# Design review: a helical minibinder for a Bacteroidales response regulator

The target is a DNA-binding response regulator from Bacteroidales, possibly a single domain of it: MRKIALIDVSSLESLAIRSILEGYPGVHARNFVSLDEIRGTDDSFECFIASVEELLRNLDFFLPRRNRVVAISRETGHSASGFATIGKDTDLTEILTVFDRILNKNNGNDENGELTARETEVLKELVSGLTVKEIADRLCISPSTVITHRKNISSKLGIRSISGLSLYALMNGII

The starting design is a minibinder of 63 residues: SRKMELYEQILNIYLGMESARKAALKIIDGLSPKEQKKLIKAFRKFRAENMRKIADLKKKIAQ

Folding the sequences together gives this model.
């Protein structure tokens, strides 16, 4: 079952969204008044459709999940730049394209572009200047396992150099 | 609302840092090791300044 969270959407918006979702097998929507109703529960939702206002109030939650979020705009004075957005002037073809893009990804999570906890540990040590052997010793894993993690990090981030990985780690708060 | 405007400013700061990071990643491998260290040092300062701005905005929102 593919679960979609609808957060701070009106009854009319919910009806329209649910009508579109009928075209996607196994998709089920749940309505929430705010993100606070989801906090503290297991985050099993594949995608989020939220008002611009609720999205902006909760950037720490929505920004890392940006590729799984659709913003509903109701006012011309506020925007969720960088997020897929639907408003009153969005034509039907564009609305359907947005939902198709969000729902037809092969995985409903962002794990292919997201480092695991172990990969994050390896990245921290790597940008600190440790060799493969030193990292292996510190993390109590084999050198071949470190090499595999390094390969996966580079593939996931599209970054091959230590300088690039250092910049990435710095700007994403890993170091 | 006024709170929404502050939240928009926070988002724009995050997107600006992302844009700057992406631009730097395109060129960093073509720089000398000395210039690479200089670029990374500049980005450490840049991130710290922007995170301070975000914290100040969050403080205003909490008022």
């Amino acid at each position: 079952m593919r679960k979609i969270a609808l957060i701070d959407v009106s009854s009319l918006e919910s009806l329209a969204i649910r009508s579109i979702l009928e075209g996607y097998p196994g998709v089920h929507a749940r309505n929430f008044v705010s993100l606070d109703e989801i906090r503290g529960t297991d985050d099993s939702f594949e995608c989020f459709i939220a008002s611009v206002e609720e999205l902006l109030r909760n950037l720490d939650f929505f920004l890392p999940r940006r590729n799984r979020v659709v913003a509903i705009s109701r006012e011309t004075g506020h925007s969720a730049s960088g997020f897929a957005t639907i408003g009153k002037d969005t034509d039907l073809t564009e609305i359907l394209t947005v939902f198709d893009r969000i729902l037809n990804k092969n995985n409903g999570n962002d794990e292919n572009g997201e480092l695991t906890a172990r990969e994050t540990e390896v990245l921290k040590e790597l940008v600190s200047g440790l060799t493969v052997k030193e990292i292996a010793d510190r993390l109590c894993i084999s050198p071949s396992t470190v090499i595999t993690h390094r390969k996966n990090i580079s593939s996931k981030l599209g970054i091959r150099s230590i300088s690039g990985l250092s910049l990435y780690a710095l700007m994403n708060g890993i170091i | 609302s006024r709170k929404m405007e502050l939240y928009e400013q926070i988002l724009n700061i995050y997107l600006g840092m992302e844009s700057a990071r992406k631009a730097a990643l395109k060129i960093i491998d073509g720089l000398s090791p000395k210039e690479q260290k200089k670029l990374i040092k500049a980005f450490r300062k840049f991130r710290a300044e922007n995170m301070r701005k975000i914290a100040d905005l969050k403080k205003k929102i909490a008022q």

The site has two main patches. One surrounds the target's helical residues Leu56, Leu59 and Leu63, bordered by charged side chains and a loop running through His78 and Ser81. The other centres on a target helix bearing Leu167, Leu170 and Met171. The binder's first helix spans both patches, while its second lies mainly against the Leu167 patch.

All structures and outcomes here come from computational prediction, and none has been measured in an experiment. Each variant is built on and compared with the working design, the best one up to that point.

## The two ends of the first helix

The first variant combines M4H and E8L. Binder Met4 rests against target Glu53, Leu56 and His78, while binder Glu8 hydrogen-bonds to target His78 and the Ser79 backbone. Computed binding goes down. The new histidine touches only His78, the leucine only Leu56, and binder Ser1 loses its backbone hydrogen bond to His78. A looser hold on the target loop is a likely cause, though either change could be responsible.

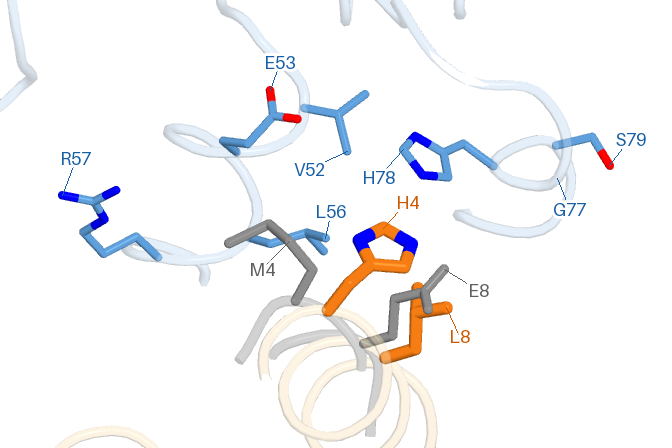
M4H and E8L beside target Glu53, Leu56, His78 and Ser79, with old side chains gray, new ones orange and target residues blue. Here and below, any dashes link polar atoms that lie close in one sampled model; some don't hold up in repeat predictions, and the text doesn't count them.

A24G and I28V shrink two side chains farther along the helix. Binder Ala24 grazes target Leu167, and Ile28 lies against target Ser163 and Leu167. Computed binding is essentially unchanged, and the starting design stays. Gly24 still grazes Leu167, while Val28 keeps only Ser163, suggesting that the contact between position 28 and Leu167 is dispensable here.

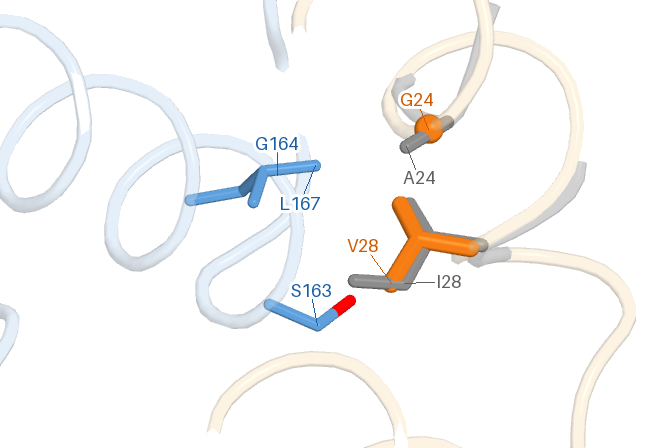
I28V and A24G near target Ser163, Gly164 and Leu167.

S1T and L11F alter the binder's first residue, whose backbone bonds to target His78, and a leucine seated among target Leu56, Leu59, Ala80 and Ser81. This variant underperforms badly in silico. The binder cannot be placed reliably, so there are no new contacts to read. The ring may be too bulky for the leucine's niche.

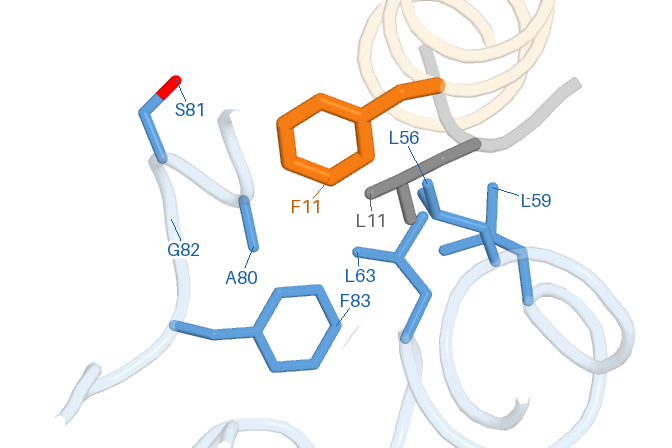
L11F among target Leu56, Leu59, Ala80 and Ser81.

## Around the Leu167 and Met171 patch

I40L, F43M and R44K come together on the second helix. Binder Ile40 only skims target Ser163, Ser166 and Leu170; Phe43 covers target Leu167 and Met171; and Arg44 leans on Leu170. The variant outperforms the start in silico and becomes the working design. Leu40 settles against Ser166 and Leu167, while Met43 and Lys44 keep their predecessors' partners. Target Leu167 also gains contact with binder Ala24 and loses it with Ile28. Leucine's different branching plausibly improves the fit, but the three changes share the credit.

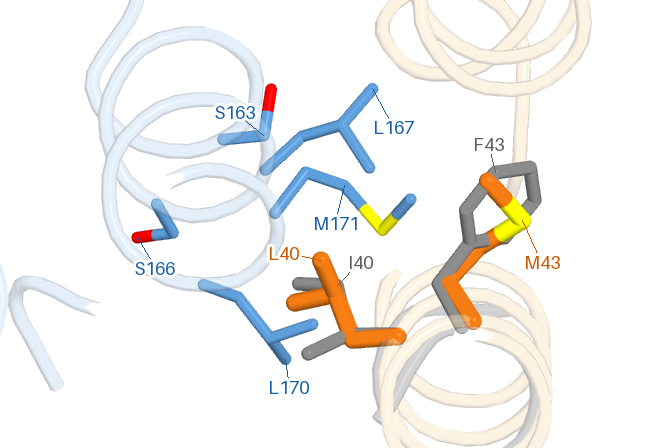
F43M and I40L facing target Ser166, Leu167, Leu170 and Met171.

E18T replaces a binder glutamate that forms a salt bridge with target Arg66, and L25F enlarges a leucine touching target Ile159, Gly164 and Leu167. Computed binding drops sharply. Thr18 hardly reaches Arg66, Phe25 keeps the same neighbours, and binder Arg21 leaves target Tyr168. The lost charge pair, crowding by the ring, or both could be to blame.

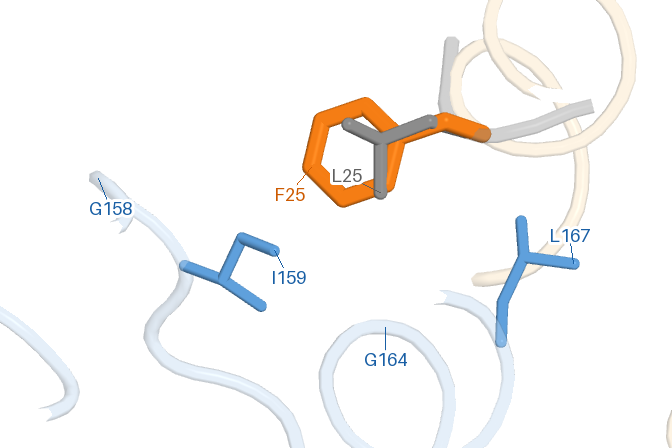
L25F beside target Ile159, Gly164 and Leu167.

The next variant pairs R21K with D56N. Binder Arg21 lies across target Tyr168 and Met171, whereas binder Asp56 has no lasting contact with the target. Computed binding goes up, and both changes are carried forward. Lys21 keeps Met171 and trades Tyr168 for a hydrogen bond to target Asn172, and binder Ile28 regains target Leu167. Since binder Asn56 also stays clear, position 21 seems the likelier source of the gain.

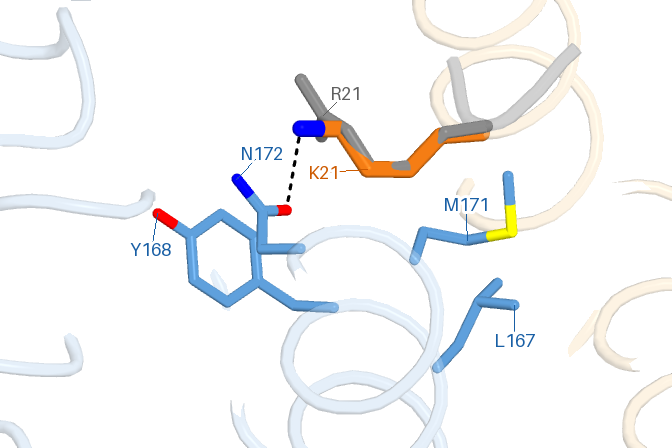
R21K near target Tyr168, Met171 and Asn172.

E18S and K44L remove two binder charges. In this working design Glu18 only brushes target Arg66, and Lys44 rests on target Leu170. The pair underperforms by a wide margin in silico. Ser18 still brushes Arg66 and Leu44 still meets Leu170, so the contacts do not explain the loss.

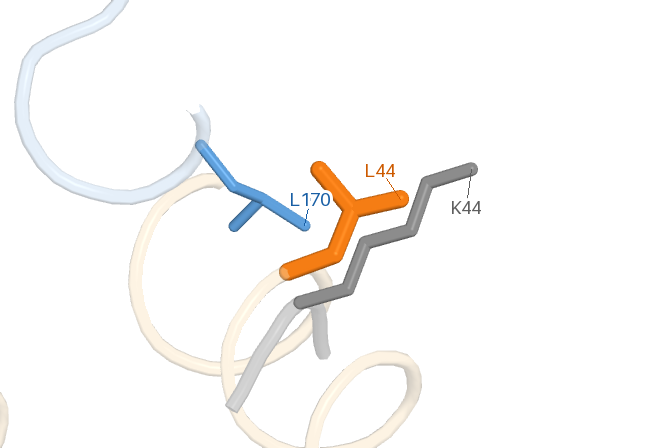
K44L next to target Leu170.

Y14R, L25Q and K44R reach across both patches. Binder Tyr14 hydrogen-bonds to target Asp60 and touches target Leu63, Leu25 sits against target Ile159, Gly164 and Leu167, and Lys44 meets target Leu170. Computed binding falls steeply. Arg14 keeps Leu63 and forms a salt bridge with Asp60, Gln25 bonds to the Gly164 backbone, and Arg44 stays on Leu170. Binder Gln36 picks up target Ser163, while Lys21 loses target Asn172. Placing a polar amide against Ile159 and Leu167 may cost more than the added bonds repay.

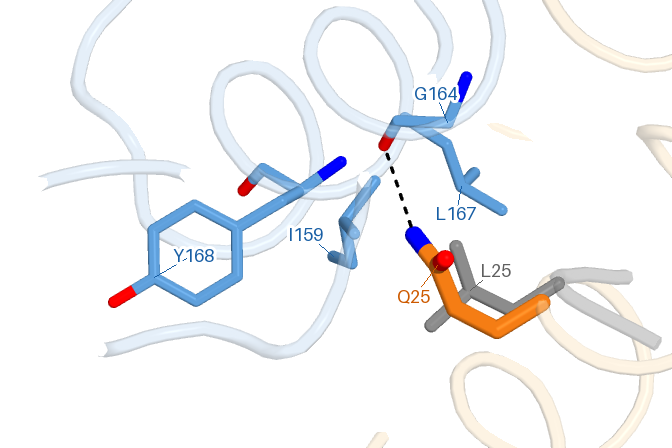
L25Q among target Ile159, Gly164, Leu167 and Tyr168.

A24L and M43K approach one patch from both binder helices: Ala24 touches target Leu167, and Met43 touches target Leu167 and Met171. The result is a large fall in computed binding. Leu24 reaches Met171, but Lys43 finds no stable partner. Binder Leu25 also comes away from target Gly164 and Leu167, and Ile28 from target Ser163. A charge probably suits this nonpolar surface poorly, and the larger residue at 24 may push its neighbours off.

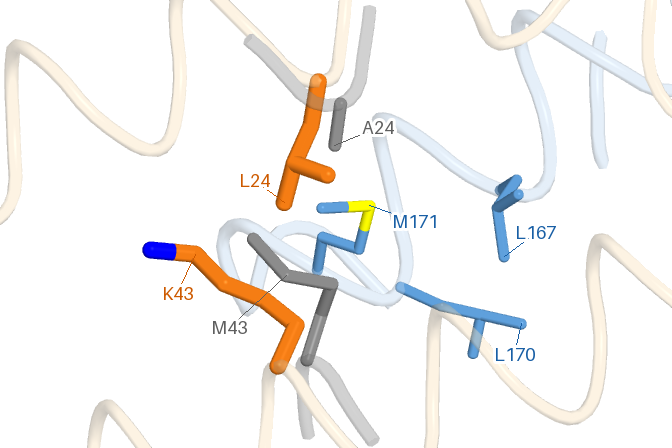
M43K and A24L around target Leu167, Leu170 and Met171.

## The polar edges and their neighbours

Y7E, E8Q and D29E all lie on the first helix. Binder Tyr7 covers target Leu56 and Arg57, Glu8 bonds to target His78 and the Ser79 backbone, and Asp29 bonds to target Ser161 and Ser163. In silico, the variant greatly underperforms. Glu7 loses Arg57, Gln8 touches Leu56 and keeps Ser79 but loses His78, and Glu29 holds only Ser161. Binder Ser1 and Met4 also let go of His78 and Arg57 respectively, although Gln36 gains Ser163. Losses at both ends of the helix probably add up.

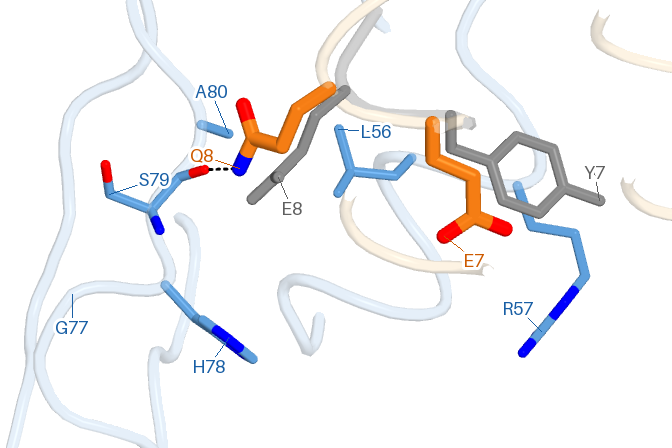
E8Q and Y7E beside target Leu56, Arg57, His78 and Ser79.

Q9E and N56D alter two binder residues with no lasting target contact, the latter restoring the original aspartate. Computed binding holds about level, and neither change is kept. Both new residues remain off the target, while binder Tyr14 loses its bond to target Asp60 and binder Lys22 is no longer near the like-charged target Arg66. The result supports the inference that R21K, more than D56N, drove the earlier gain.

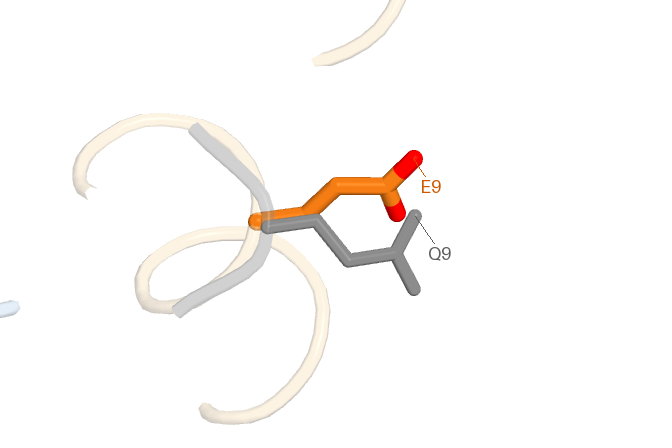
Q9E on the binder, with no target residue near enough to draw.

E5M and M43Y replace a binder glutamate that grazes target His78 and the methionine lying on target Leu167 and Met171. Computed binding goes far down, and no trustworthy arrangement of the complex emerges. Phenylalanine is accommodated at 43 in the starting design, so tyrosine's added hydroxyl is a suspect, but the surroundings have changed and E5M cannot be excluded.

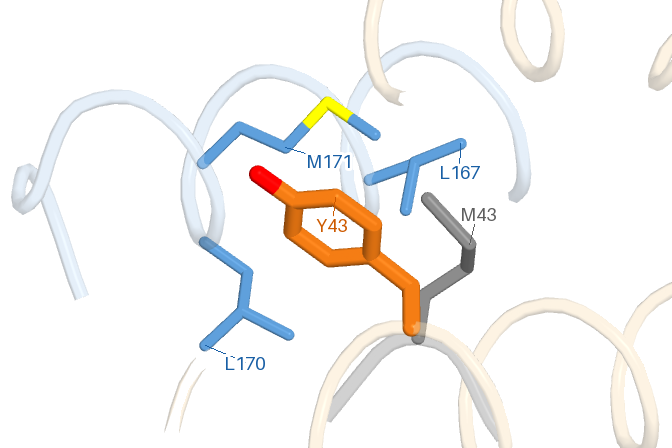
M43Y facing target Leu167, Leu170 and Met171.

S1A and I28L act on binder Ser1, whose backbone bonds to target His78, and Ile28, which meets target Ser163 and Leu167. The variant underperforms in silico. Ala1 makes only glancing contact with His78, and although Leu28 keeps both partners, binder Ala24 loses Leu167. Either a looser terminus or shifted packing near Leu167 could account for this.

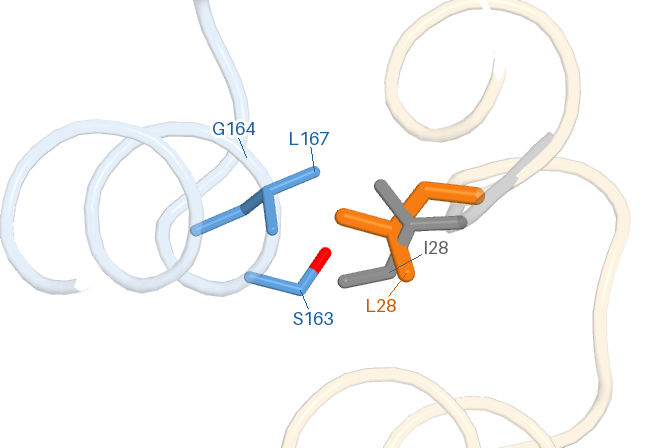
I28L near target Ser163, Gly164 and Leu167.

## From the Leu56 patch across to Met171

Y7R, N12G and Y14K make the first helix more positive. Binder Tyr7 lies on target Leu56 and Arg57, Asn12 skims target Ser81, and Tyr14 engages target Asp60 and Leu63. Computed binding declines. Arg7 keeps the same partners, Gly12 loses touch, Lys14 retains Leu63 and forms a salt bridge with Asp60, and binder Leu11 gains target Phe83. These contacts offer little explanation. Glycine may destabilize the helix, or Arg7 may be repelled by target Arg57.

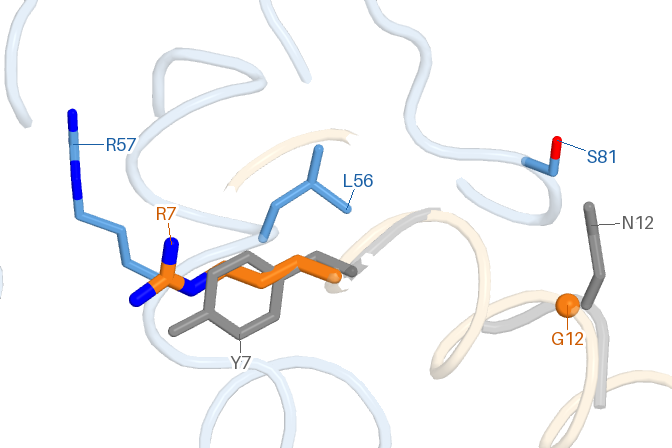
Y7R and N12G with target Leu56, Arg57 and Ser81.

M4L and K21M place one change at each patch. Binder Met4 now touches target Glu53, Arg57 and His78, while Lys21 rests on target Met171 and bonds to Asn172. This variant outperforms the working design in silico and replaces it. Leu4 adds target Leu56 to the existing partners, and Met21 gives up the Asn172 bond to lie against both Tyr168 and Met171. Fuller nonpolar packing is a plausible reason, though neither change is tested alone.

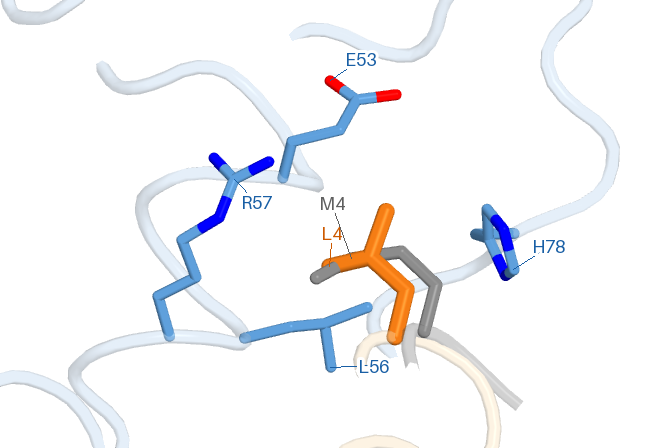
M4L among target Glu53, Leu56, Arg57 and His78.

E8L is next paired with K58R. Binder Glu8 touches target Leu56 and bonds to His78 and the Ser79 backbone, and binder Lys58 forms a salt bridge with target Asp60. Computed binding goes down heavily. Leu8 retains only Leu56, and binder Arg58 loses the bridge and merely grazes target Arg57. Binder Leu4 leaves Arg57, while Tyr14 gains target Leu59. Giving up polar anchors on both helices probably outweighs that gain.

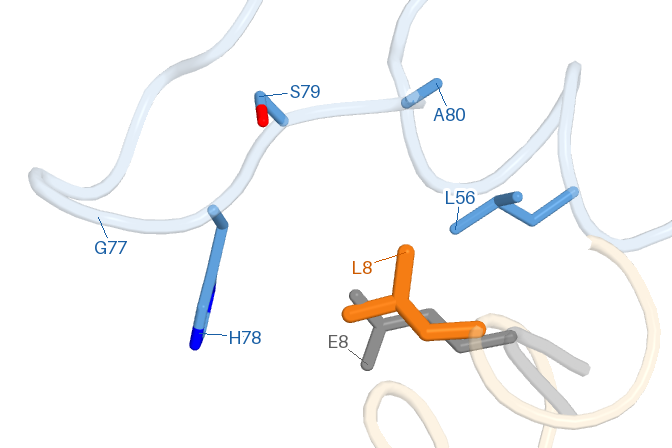
E8L beside target Leu56, His78 and Ser79.

E8S shortens the same loop-binding glutamate, and Y14K replaces a binder tyrosine now resting on target Leu63. The combination underperforms in silico. Ser8 scarcely reaches target Leu56 and Ser79. Lys14 lies against target Leu59 and Leu63 and pairs with Asp60, but binder Lys58 loses its own bridge there, and Leu4 loses target Arg57. Serine seems too short to hold the loop, and the new salt bridge may simply displace the old one.

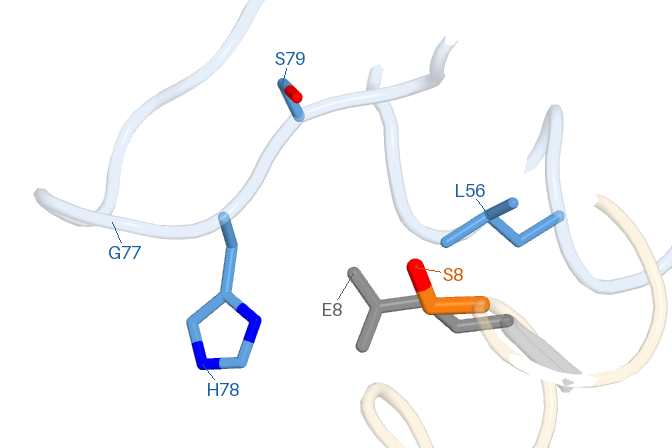
E8S near target Leu56 and the loop from Gly77 to Ser79.

M21Q, L40I and M43Q all face the Leu167 patch. Binder Met21 contacts target Tyr168 and Met171, Leu40 contacts target Ser166 and Leu167, and Met43 contacts Leu167 and Met171. A steep drop in computed binding follows. Gln21 swaps Tyr168 for a bond to target Asn172, Ile40 only brushes target Leu170, and Gln43 keeps its neighbours. The amides probably match this greasy surface less well than methionines, and isoleucine again appears to sit poorly at 40.

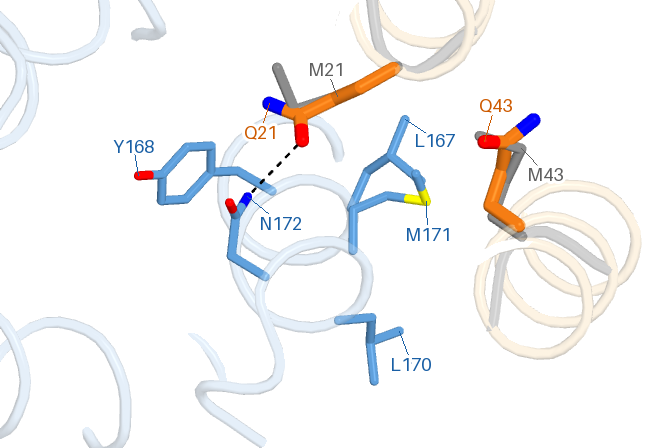
M21Q and M43Q around target Leu167, Tyr168, Met171 and Asn172.

L11F and M21I reshape two hydrophobic binder residues. Leu11 sits against target Leu59, Ala80 and Ser81, and Met21 against target Tyr168 and Met171. The variant underperforms severely in silico, and its position on the target is too uncertain to give contacts. Both variants containing L11F end this way, which points to limited room at 11, although each carries another change.

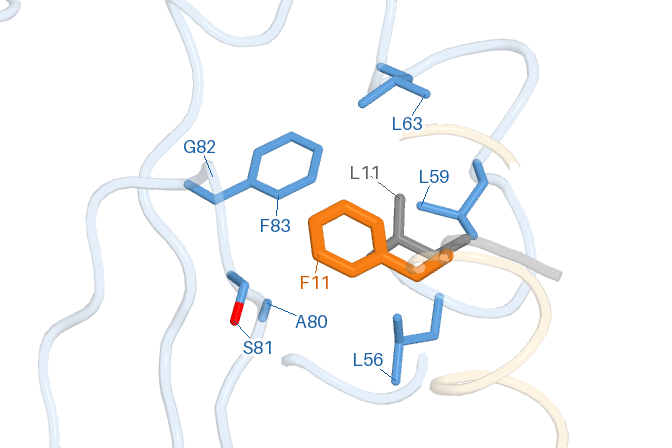
L11F with target Leu59, Ala80, Ser81 and Phe83.

## The interface as a whole

The best design is the variant that introduces M4L and K21M. It differs from the start by M4L, R21M, I40L, F43M, R44K and D56N, far outperforms it in silico, and has a confidently predicted interface.

Its sequence is: SRKLELYEQILNIYLGMESAMKAALKIIDGLSPKEQKKLLKAMKKFRAENMRKIANLKKKIAQ

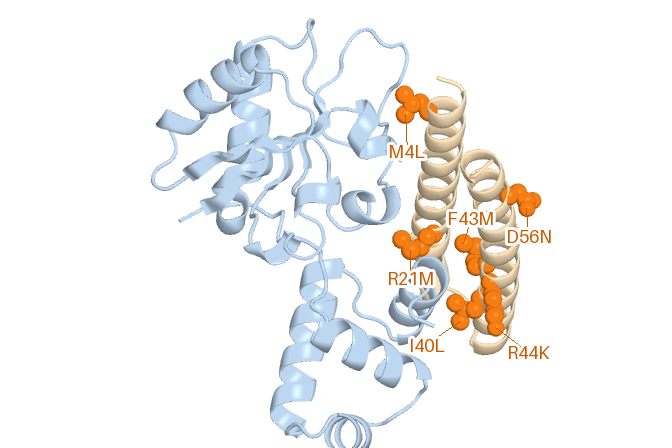
The whole final complex, with the target pale blue, the binder pale orange and side chains that differ from the start as orange spheres.

At the target's Leu167 and Met171 patch, the predictions favor aliphatic binder side chains: flexible methionines at 21 and 43, leucines at 25 and 40, and isoleucine at 28, where valine also seems tolerated. Around them, binder Asp29 bonds to target Ser161 and Ser163, Lys44 rests on target Leu170, and Arg47 bonds to the target backbone at Leu170 and Met171.

At the Leu56 patch, they favor binder leucines at 4 and 11 and tyrosines at 7 and 14. Glutamate at 8 has the length and polarity to hold the target's His78 loop, and every variant replacing it lowers computed binding. The best design also pairs binder Glu18 with target Arg66 and binder Lys58 with target Asp60. Binder Ile10, Leu15 and Met17 add packing along the helix but, like Arg47, are never varied.

Because changes always come in groups, the warnings for single positions are inferences. The predictions lean against an aromatic ring at 11, phenylalanine or glutamine at 25, polar or charged groups at 43, and short alcohols at 18. They favor close nonpolar packing with the polar anchors at 8, 18, 29 and 58 intact, and an added hydrogen bond or salt bridge is no guarantee of better computed binding.